Tuning a minibinder against a Cylindrospermopsis RuBisCO small subunit domain protein

A leucine on a surface helix, with glutamates close by, marked this site on the target, a ribulose bisphosphate carboxylase small subunit domain-containing protein from Cylindrospermopsis. All structures and binding effects here were computed, not observed in an experiment.

Target sequence: MVGIHQFPTDSLPKYGLLHLYPVFGQNSPPLSLVTLDTQEKIRQVLSQGYKITVEYVDKRRFSMGSWQTCGNLHISDYAQAVFALESCLLEHAGEYVRLVVIDPKLKRRVIETIIQRP

Starting minibinder, 78 residues: QKESEEENRRLAKRYASVLRRAAKPVSKEAAISLAQRTVRRLKRNKDKRNLRILAMALKLFSGGDPKIQKLIKEIESQ

Backbone model:
């Protein structure tokens, strides 16, 4: 499975192109449950050496903070991370799902972002 | 009412896309297993909206497959 978007490598941002313009997949990218903003966030944090864990919790247990893991811990591969999040969003439709970013050097959870609410 | 059904159809297309991606690396059985687990959980939670969305997604994903047809009928009997 190849989860990396096929973005042309010859497209380089330069200082002369500082005015804002959208950078998005050309040629109609596949439909996804994961927003483009979240996909870019995943790409950024993984490129910085962080790892990703996807978690879910139903609304009864949300107040108790009893989050559970979807799939593998500490994912480092972009395609695997996006697929883990998509699968969790589908399987736990109607529940809370969050993205957790982990600094493996500090062994700390540095970001916890809710992606889906009931 | 019409806007809500349009949103449900958009979500169903996205659910179907996830199921297709799940089928690629291993087998159609992996996608069916994901769908089966999801149906059980949605029924347990009485989540009628997401059951309806999933039924539409299953039709888009592989409506001719006997195991998928069985899941669709299970949802529609709720």
């Amino acid at each position: 499975m190849v989860g990396i978007h096929q973005f042309p490598t010859d497209s380089l941002p330069k200082y002369g192109l500082l005015h804002l313009y959208p950078v998005f997949g050309q040629n109609s990218p596949p439909l996804s449950l994961v927003t483009l903003d979240t996909q870019e966030k995943i790409r950024q944090v993984l490129s910085q050496g962080y790892k990703i864990t996807v978690e879910y919790v139903d609304k009864r247990r949300f107040s108790m903070g009893s989050w559970q893991t979807c799939g593998n811990l500490h994912i480092s591969d972009y395609a695997q991370a996006v697929f883990a999040l998509e699968s969790c969003l589908l399987e736990h439709a109607g529940e809370y799902v969050r993205l957790v970013v982990i600094d493996p050097k500090l062994k700390r959870r540095v970001i916890e972002t809710i992606i889906q609410r009931p | 009412q019409k806007e809500s059904e349009e949103e449900n159809r958009r979500l169903a297309k996205r659910y179907a896309s996830v199921l297709r991606r799940a089928a690629k690396p291993v087998s159609k059985e992996a996608a069916i297993s994901l769908a089966q687990r999801t149906v059980r959980r949605l029924k347990r939670n009485k989540d009628k909206r997401n059951l309806r969305i999933l039924a539409m997604a299953l039709k888009l994903f592989s409506g001719g497959d006997p195991k998928i047809q069985k899941l669709i009928k299970e949802i529609e009997s709720q």

That leucine was target L90, initially surrounded by binder Y15, V18, L19 and L34. The binder's first helix also lay against target L31 to L33, F83 and E86, while its second faced target E91 and the loop running on to E95. Every mutation below was on the binder, and each design was built from and compared with the baseline, meaning the best design so far.

1. As a result of R14K and A22D, predicted affinity fell. In helix 1, R14 had rested on target S32 and L33 and hydrogen-bonded to the S32 backbone, while A22 lay against target F83. The variant could not be placed reliably, but lysine offers less hydrogen bonding than arginine, and aspartate is a poor partner for an aromatic face.

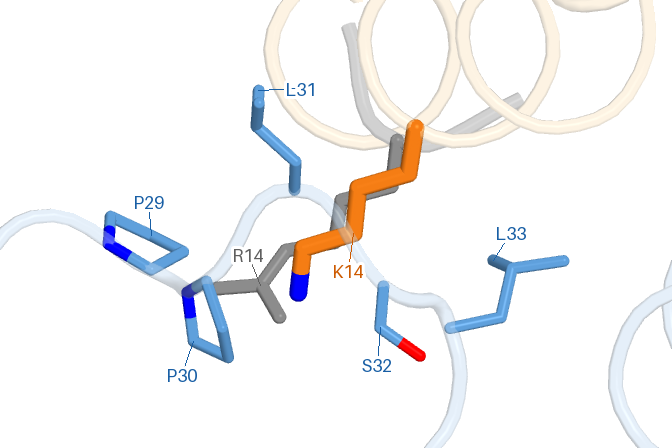
R14K near target P29, P30, L31, S32 and L33, with the old side chain gray, the new one orange and target residues blue. Dashes in these pictures mark polar contacts in a single prediction; the text counts only contacts that most of the models share.

2. The R21E, T38E variant was a worse predicted binder than the baseline. R21 in helix 1 had formed a salt bridge with target E86, bonded to the target L31 backbone and touched target F83. T38 in helix 2 had contacted target E91. No dependable pose emerged, though setting glutamates opposite glutamates plausibly caused repulsion.

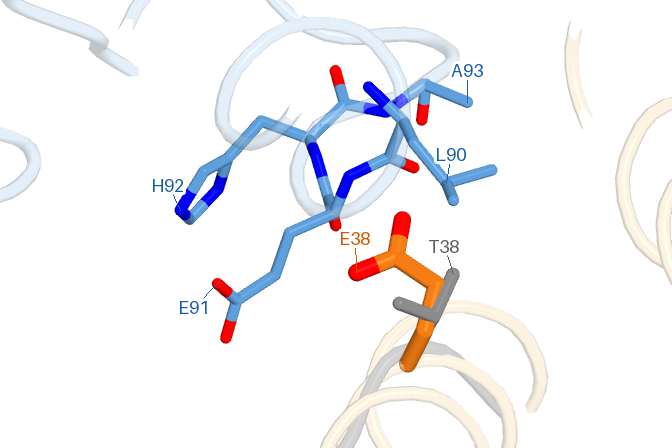
T38E, overlaid on the earlier pose, with target L90, E91, H92 and A93.

3. The computed outcome of L34I, T38S and L42K was a loss of binding. Along helix 2, L34 had covered target L90 and E91, T38 had met target E91, and L42 had grazed target A93. Altered packing or the added charge may have hurt, but the new arrangement was too uncertain to tell.

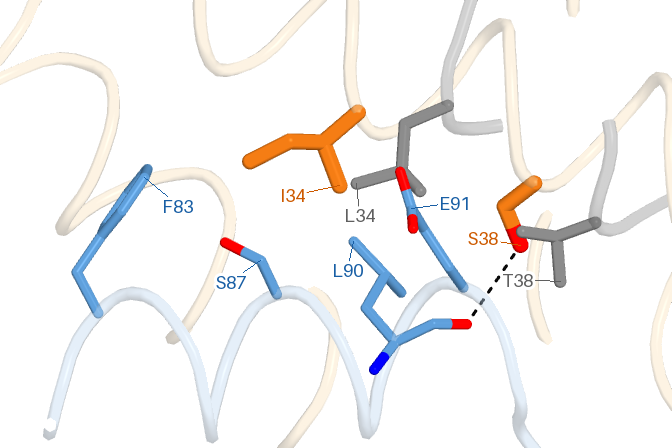
L34I and T38S with target F83, S87, L90 and E91.

4. Put simply, L34H and R41F made the modelled binder stick less tightly. R41 in helix 2 had hydrogen-bonded to the backbone of target E91 and A93 and paired with target E95, none of which phenylalanine can do. L34H also put a more polar group where leucine had met target L90. Without a trustworthy pose, both remained suspects.

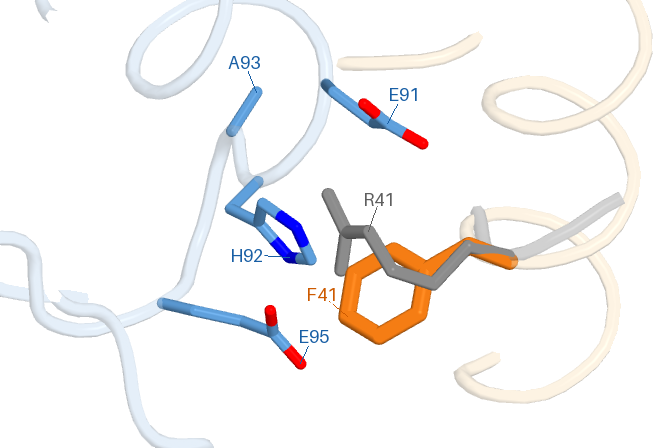
R41F, overlaid on the earlier pose, with target E91, H92, A93 and E95.

5. With Y15F and A22L, the binder was expected to bind less tightly. Y15 in helix 1 had spanned target L33 and L90, and A22 had sat against target F83. Removing the hydroxyl or adding a bulky branched side chain might have disturbed the fit, but the new contacts were unresolved.

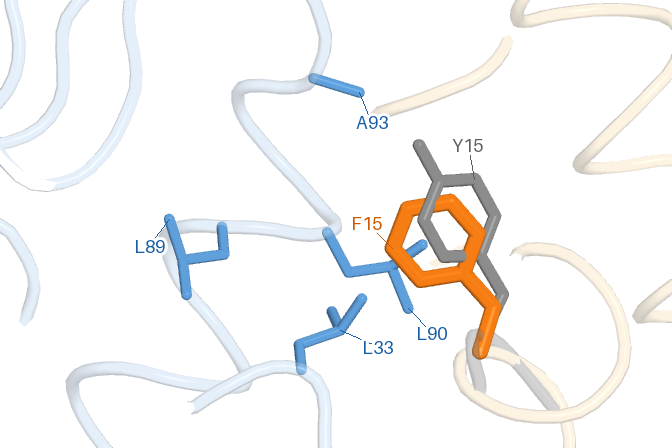
Y15F, overlaid on the earlier pose, with target L33, L89, L90 and A93.

6. R14F and Y15L together lowered the predicted affinity. Phenylalanine could not supply R14's hydrogen bond to target S32, and leucine had less reach than Y15 for bridging target L33 and L90. These were only possible causes, since the binder's placement was uncertain.

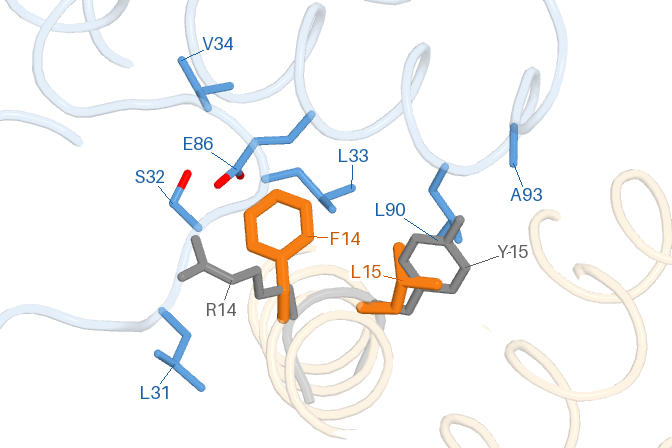
R14F and Y15L, overlaid on the earlier pose, with target L31, S32, L33, V34, E86, L90 and A93.

7. The S17M, R21V variant was predicted to bind worse than the baseline. Both original helix 1 side chains had hydrogen-bonded to the target L31 backbone, and R21 had also paired with target E86. No clear pose was found, but nonpolar replacements cannot keep those bonds, which may explain the drop. The starting design remained the baseline.

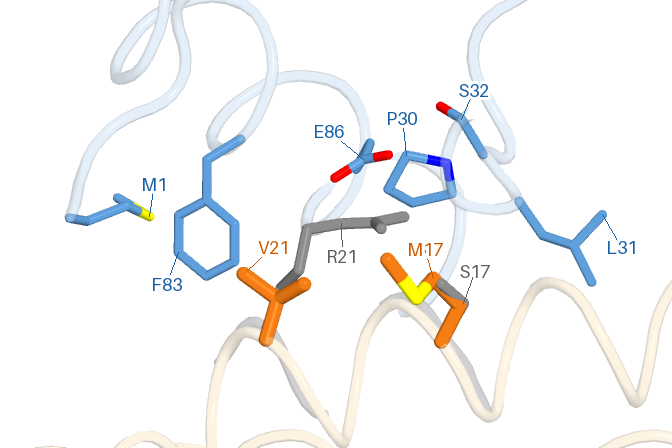
R21V and S17M, overlaid on the earlier pose, with target M1, P30, L31, S32, F83 and E86.

8. The outcome of K13E and N45R was an improvement in predicted binding. Binder position 13 only brushed target L31 before and after. In helix 2, N45 had scarcely reached target E95, whereas R45 formed a salt bridge with it, lay against target G94 and hydrogen-bonded to the target A93 backbone. Binder R41 also gained packing with target E91 and a hydrogen bond to target H92. Arginine's length and charge seemed to suit this acidic loop, and both mutations entered the baseline.

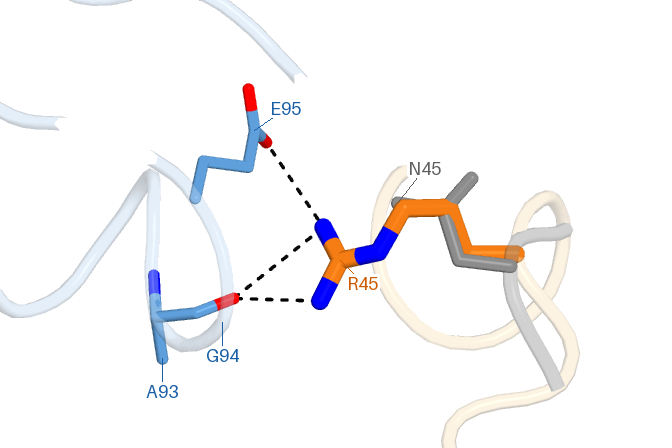
N45R with target A93, G94 and E95.

9. Y15N made the modelled binder stick far less tightly. Y15 had lain across target L33 and L90, and the variant had no reliable placement. As a lone mutation, this pointed squarely at the tyrosine: a short polar amide probably could not cover those leucines as its ring had.

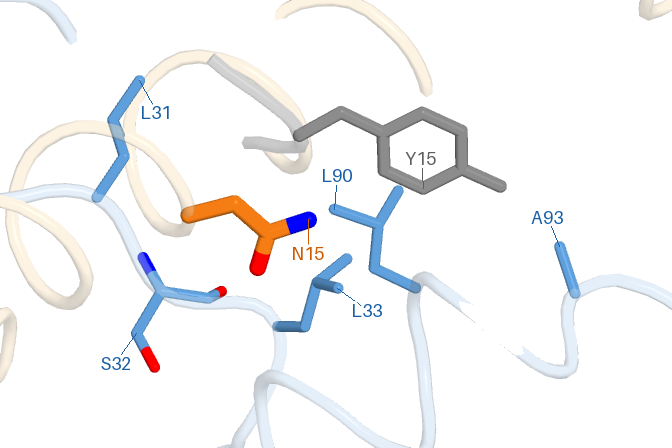
Y15N, overlaid on the earlier pose, with target L31, S32, L33, L90 and A93.

10. With E13R, the binder was expected to bind about as tightly. Either side chain merely skimmed target L31, and E13 was retained. Tolerance of a charge reversal here suggested that N45R had mattered more in design 8, although it was never tested alone.

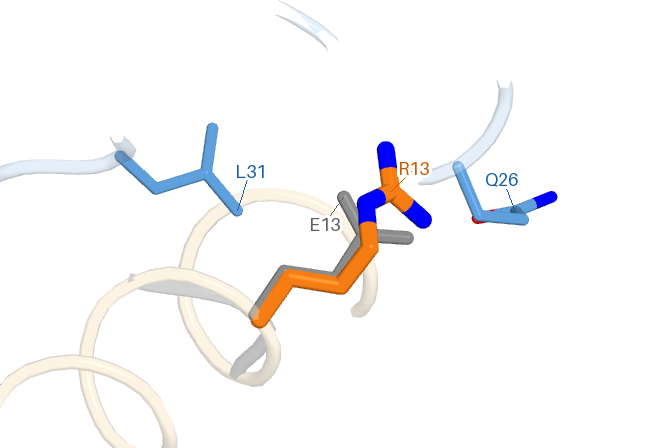
E13R with target Q26 and L31.

11. As a result of Y15I and R45K, computed affinity dropped. Isoleucine removed the ring over target L33 and L90. Lysine kept R45's charge but lacked its branched hydrogen-bonding head, which may have suited target A93 and E95. The pose was unreliable, and neither mutation could be singled out.

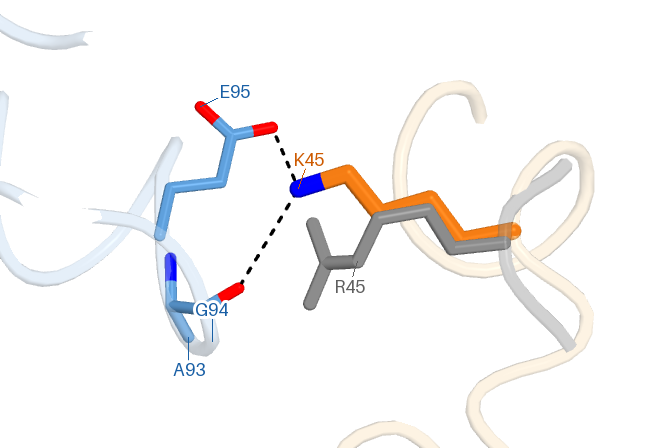
R45K with target A93, G94 and E95.

12. The V26K variant was a better predicted binder than the baseline, and replaced it. Neither side chain at this helix 1 position held a steady contact with the target. Elsewhere, binder R14 gained packing with target L31, while binder S17 lost its hydrogen bond to that residue. The contacts did not clearly explain the gain.

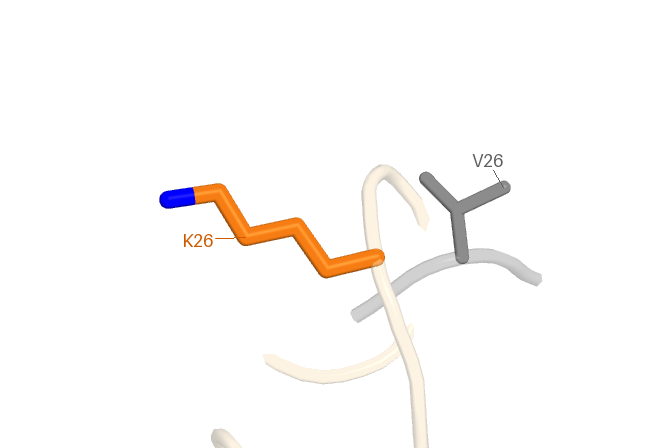
V26K, with no target residue close enough to draw.

13. The modelled outcome of T38A and N50H was improved engagement of the target. A38 touched target L90 as well as E91, where threonine had met only the latter, and H50 in helix 3 kept asparagine's contact with target A93. Binder L34 picked up target S87, while binder R45 let go of target G94. The smaller alanine may have let helix 2 settle closer, but the credit belonged to the pair, and both were carried forward.

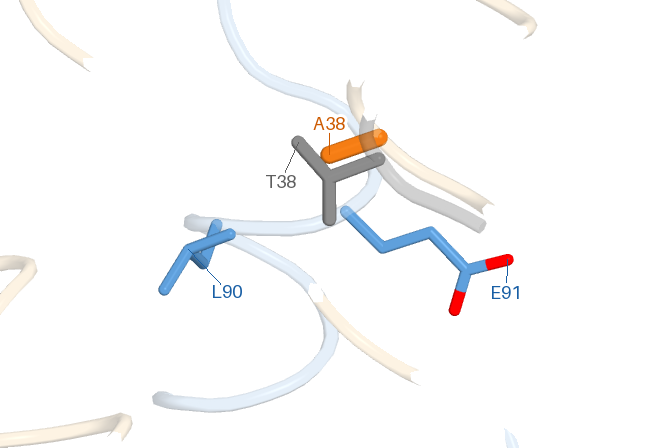
T38A with target L90 and E91.

14. Put simply, K43I and G64D left the modelled binder sticking much as before. Neither position, one in helix 2 and one in a loop, engaged the target consistently before or after. The baseline was unchanged.

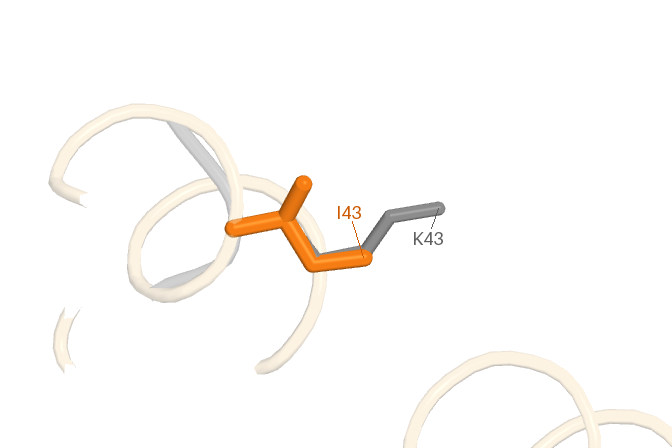
K43I, with no target residue close enough to draw.

15. With A22V and R37G, the binder was expected to bind far less tightly. V22 still touched target F83, but G37 gave up arginine's packing and salt bridge with target E91. Binder R41 switched its salt bridge from target E95 to E91 and lost its hydrogen bond to target H92, and binder A38 came off target L90. A disrupted charge network seemed a likely cause, though both glycine and valine can also weaken a helix.

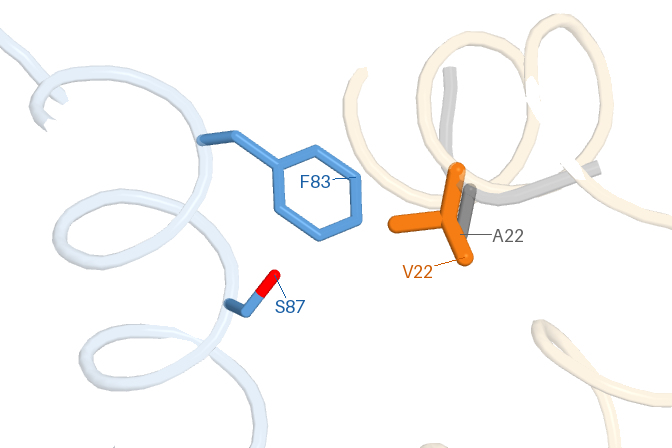
A22V with target F83 and S87.

16. R41F and L42V brought a large loss of predicted affinity. R41 had engaged target E91, H92 and E95, and L42 had rested on target A93. The variant adopted a different pose, with F41 against target Q116 and V42 just reaching target L33. As in design 4, losing the arginine plausibly released helix 2 from the loop, but again it was not the only mutation.

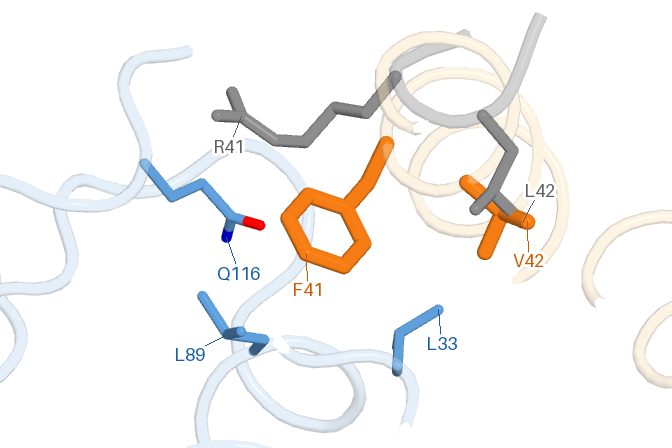
R41F and L42V, with the old binder overlaid on the new pose, near target L33, L89 and Q116.

17. The A22H, P25M, L54M variant was a far better predicted binder than the baseline. H22 kept the contact with target F83 and added a hydrogen bond to target S87. M25 reached target F83 where proline had made no lasting contact, and binder K26 joined it there. In helix 3, M54 settled against target L90, which leucine had only grazed. Fuller coverage of these hydrophobic residues probably helped, and removing proline may have steadied helix 1. All three were kept, with their separate shares unknown.

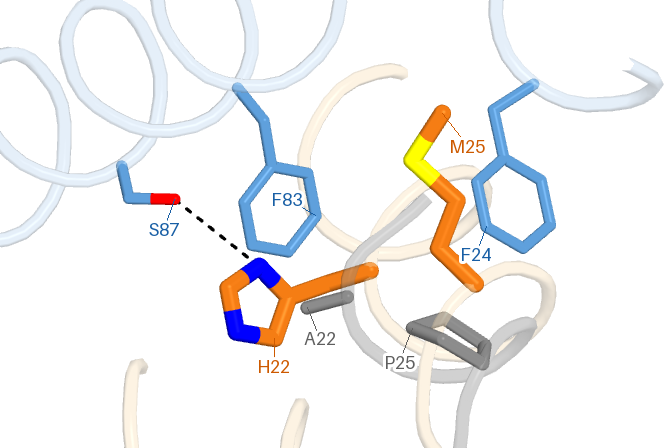
A22H and P25M with target F24, F83 and S87.

18. The computed outcome of Y15L, R37K and H50I was a large loss of binding. K37 preserved the salt bridge with target E91, but the binder shifted. Y15 had touched target L33, L90 and A93, whereas L15 met target L31 and L33, and binder position 50 moved from target A93 to L31. Binder R14 and V18 lost packing along the target L31 to L33 loop. New contacts from binder R41 and R45 apparently did not compensate. The shift was consistent with tyrosine holding the binder in register, without isolating it.

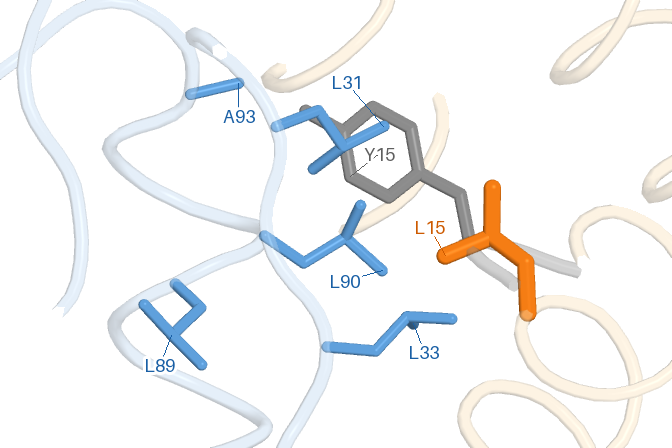
Y15L with target L31, L33, L89, L90 and A93.

The best overall was design 17, which carried K13E, A22H, P25M, V26K, T38A, N45R, N50H and L54M. It was predicted to bind far better than the start, with a confidently modelled interface.

Final sequence: QKESEEENRRLAERYASVLRRHAKMKSKEAAISLAQRAVRRLKRRKDKRHLRIMAMALKLFSGGDPKIQKLIKEIESQ

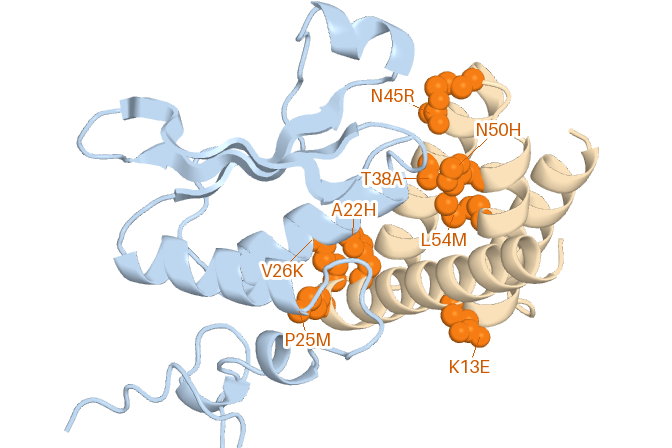
The whole final complex, with the target pale blue, the binder pale orange and side chains that differ from the start as orange spheres.

For this target, the predictions favored a hydrophobic center with positive charges beside it. Binder Y15, V18, L19, L34, A38 and M54 enclosed target L90, and the tyrosine, which also reached target L33, had the clearest individual support. Around target F83, the favored combination was a hydrogen-bonding ring at binder position 22 and long, flexible side chains at 25 and 26. Binder arginines answered the target's glutamates: R21 with E86, R37 with E91, and R41 and R45 with E95. At the edges, binder R14 covered the target L31 to L33 loop, and binder L42 and H50 met target A93.

The predictions disfavored every design that replaced binder Y15. They also went against removing the interface arginines or placing acids at binder positions 21, 22 and 38, although that evidence came only from combined mutations.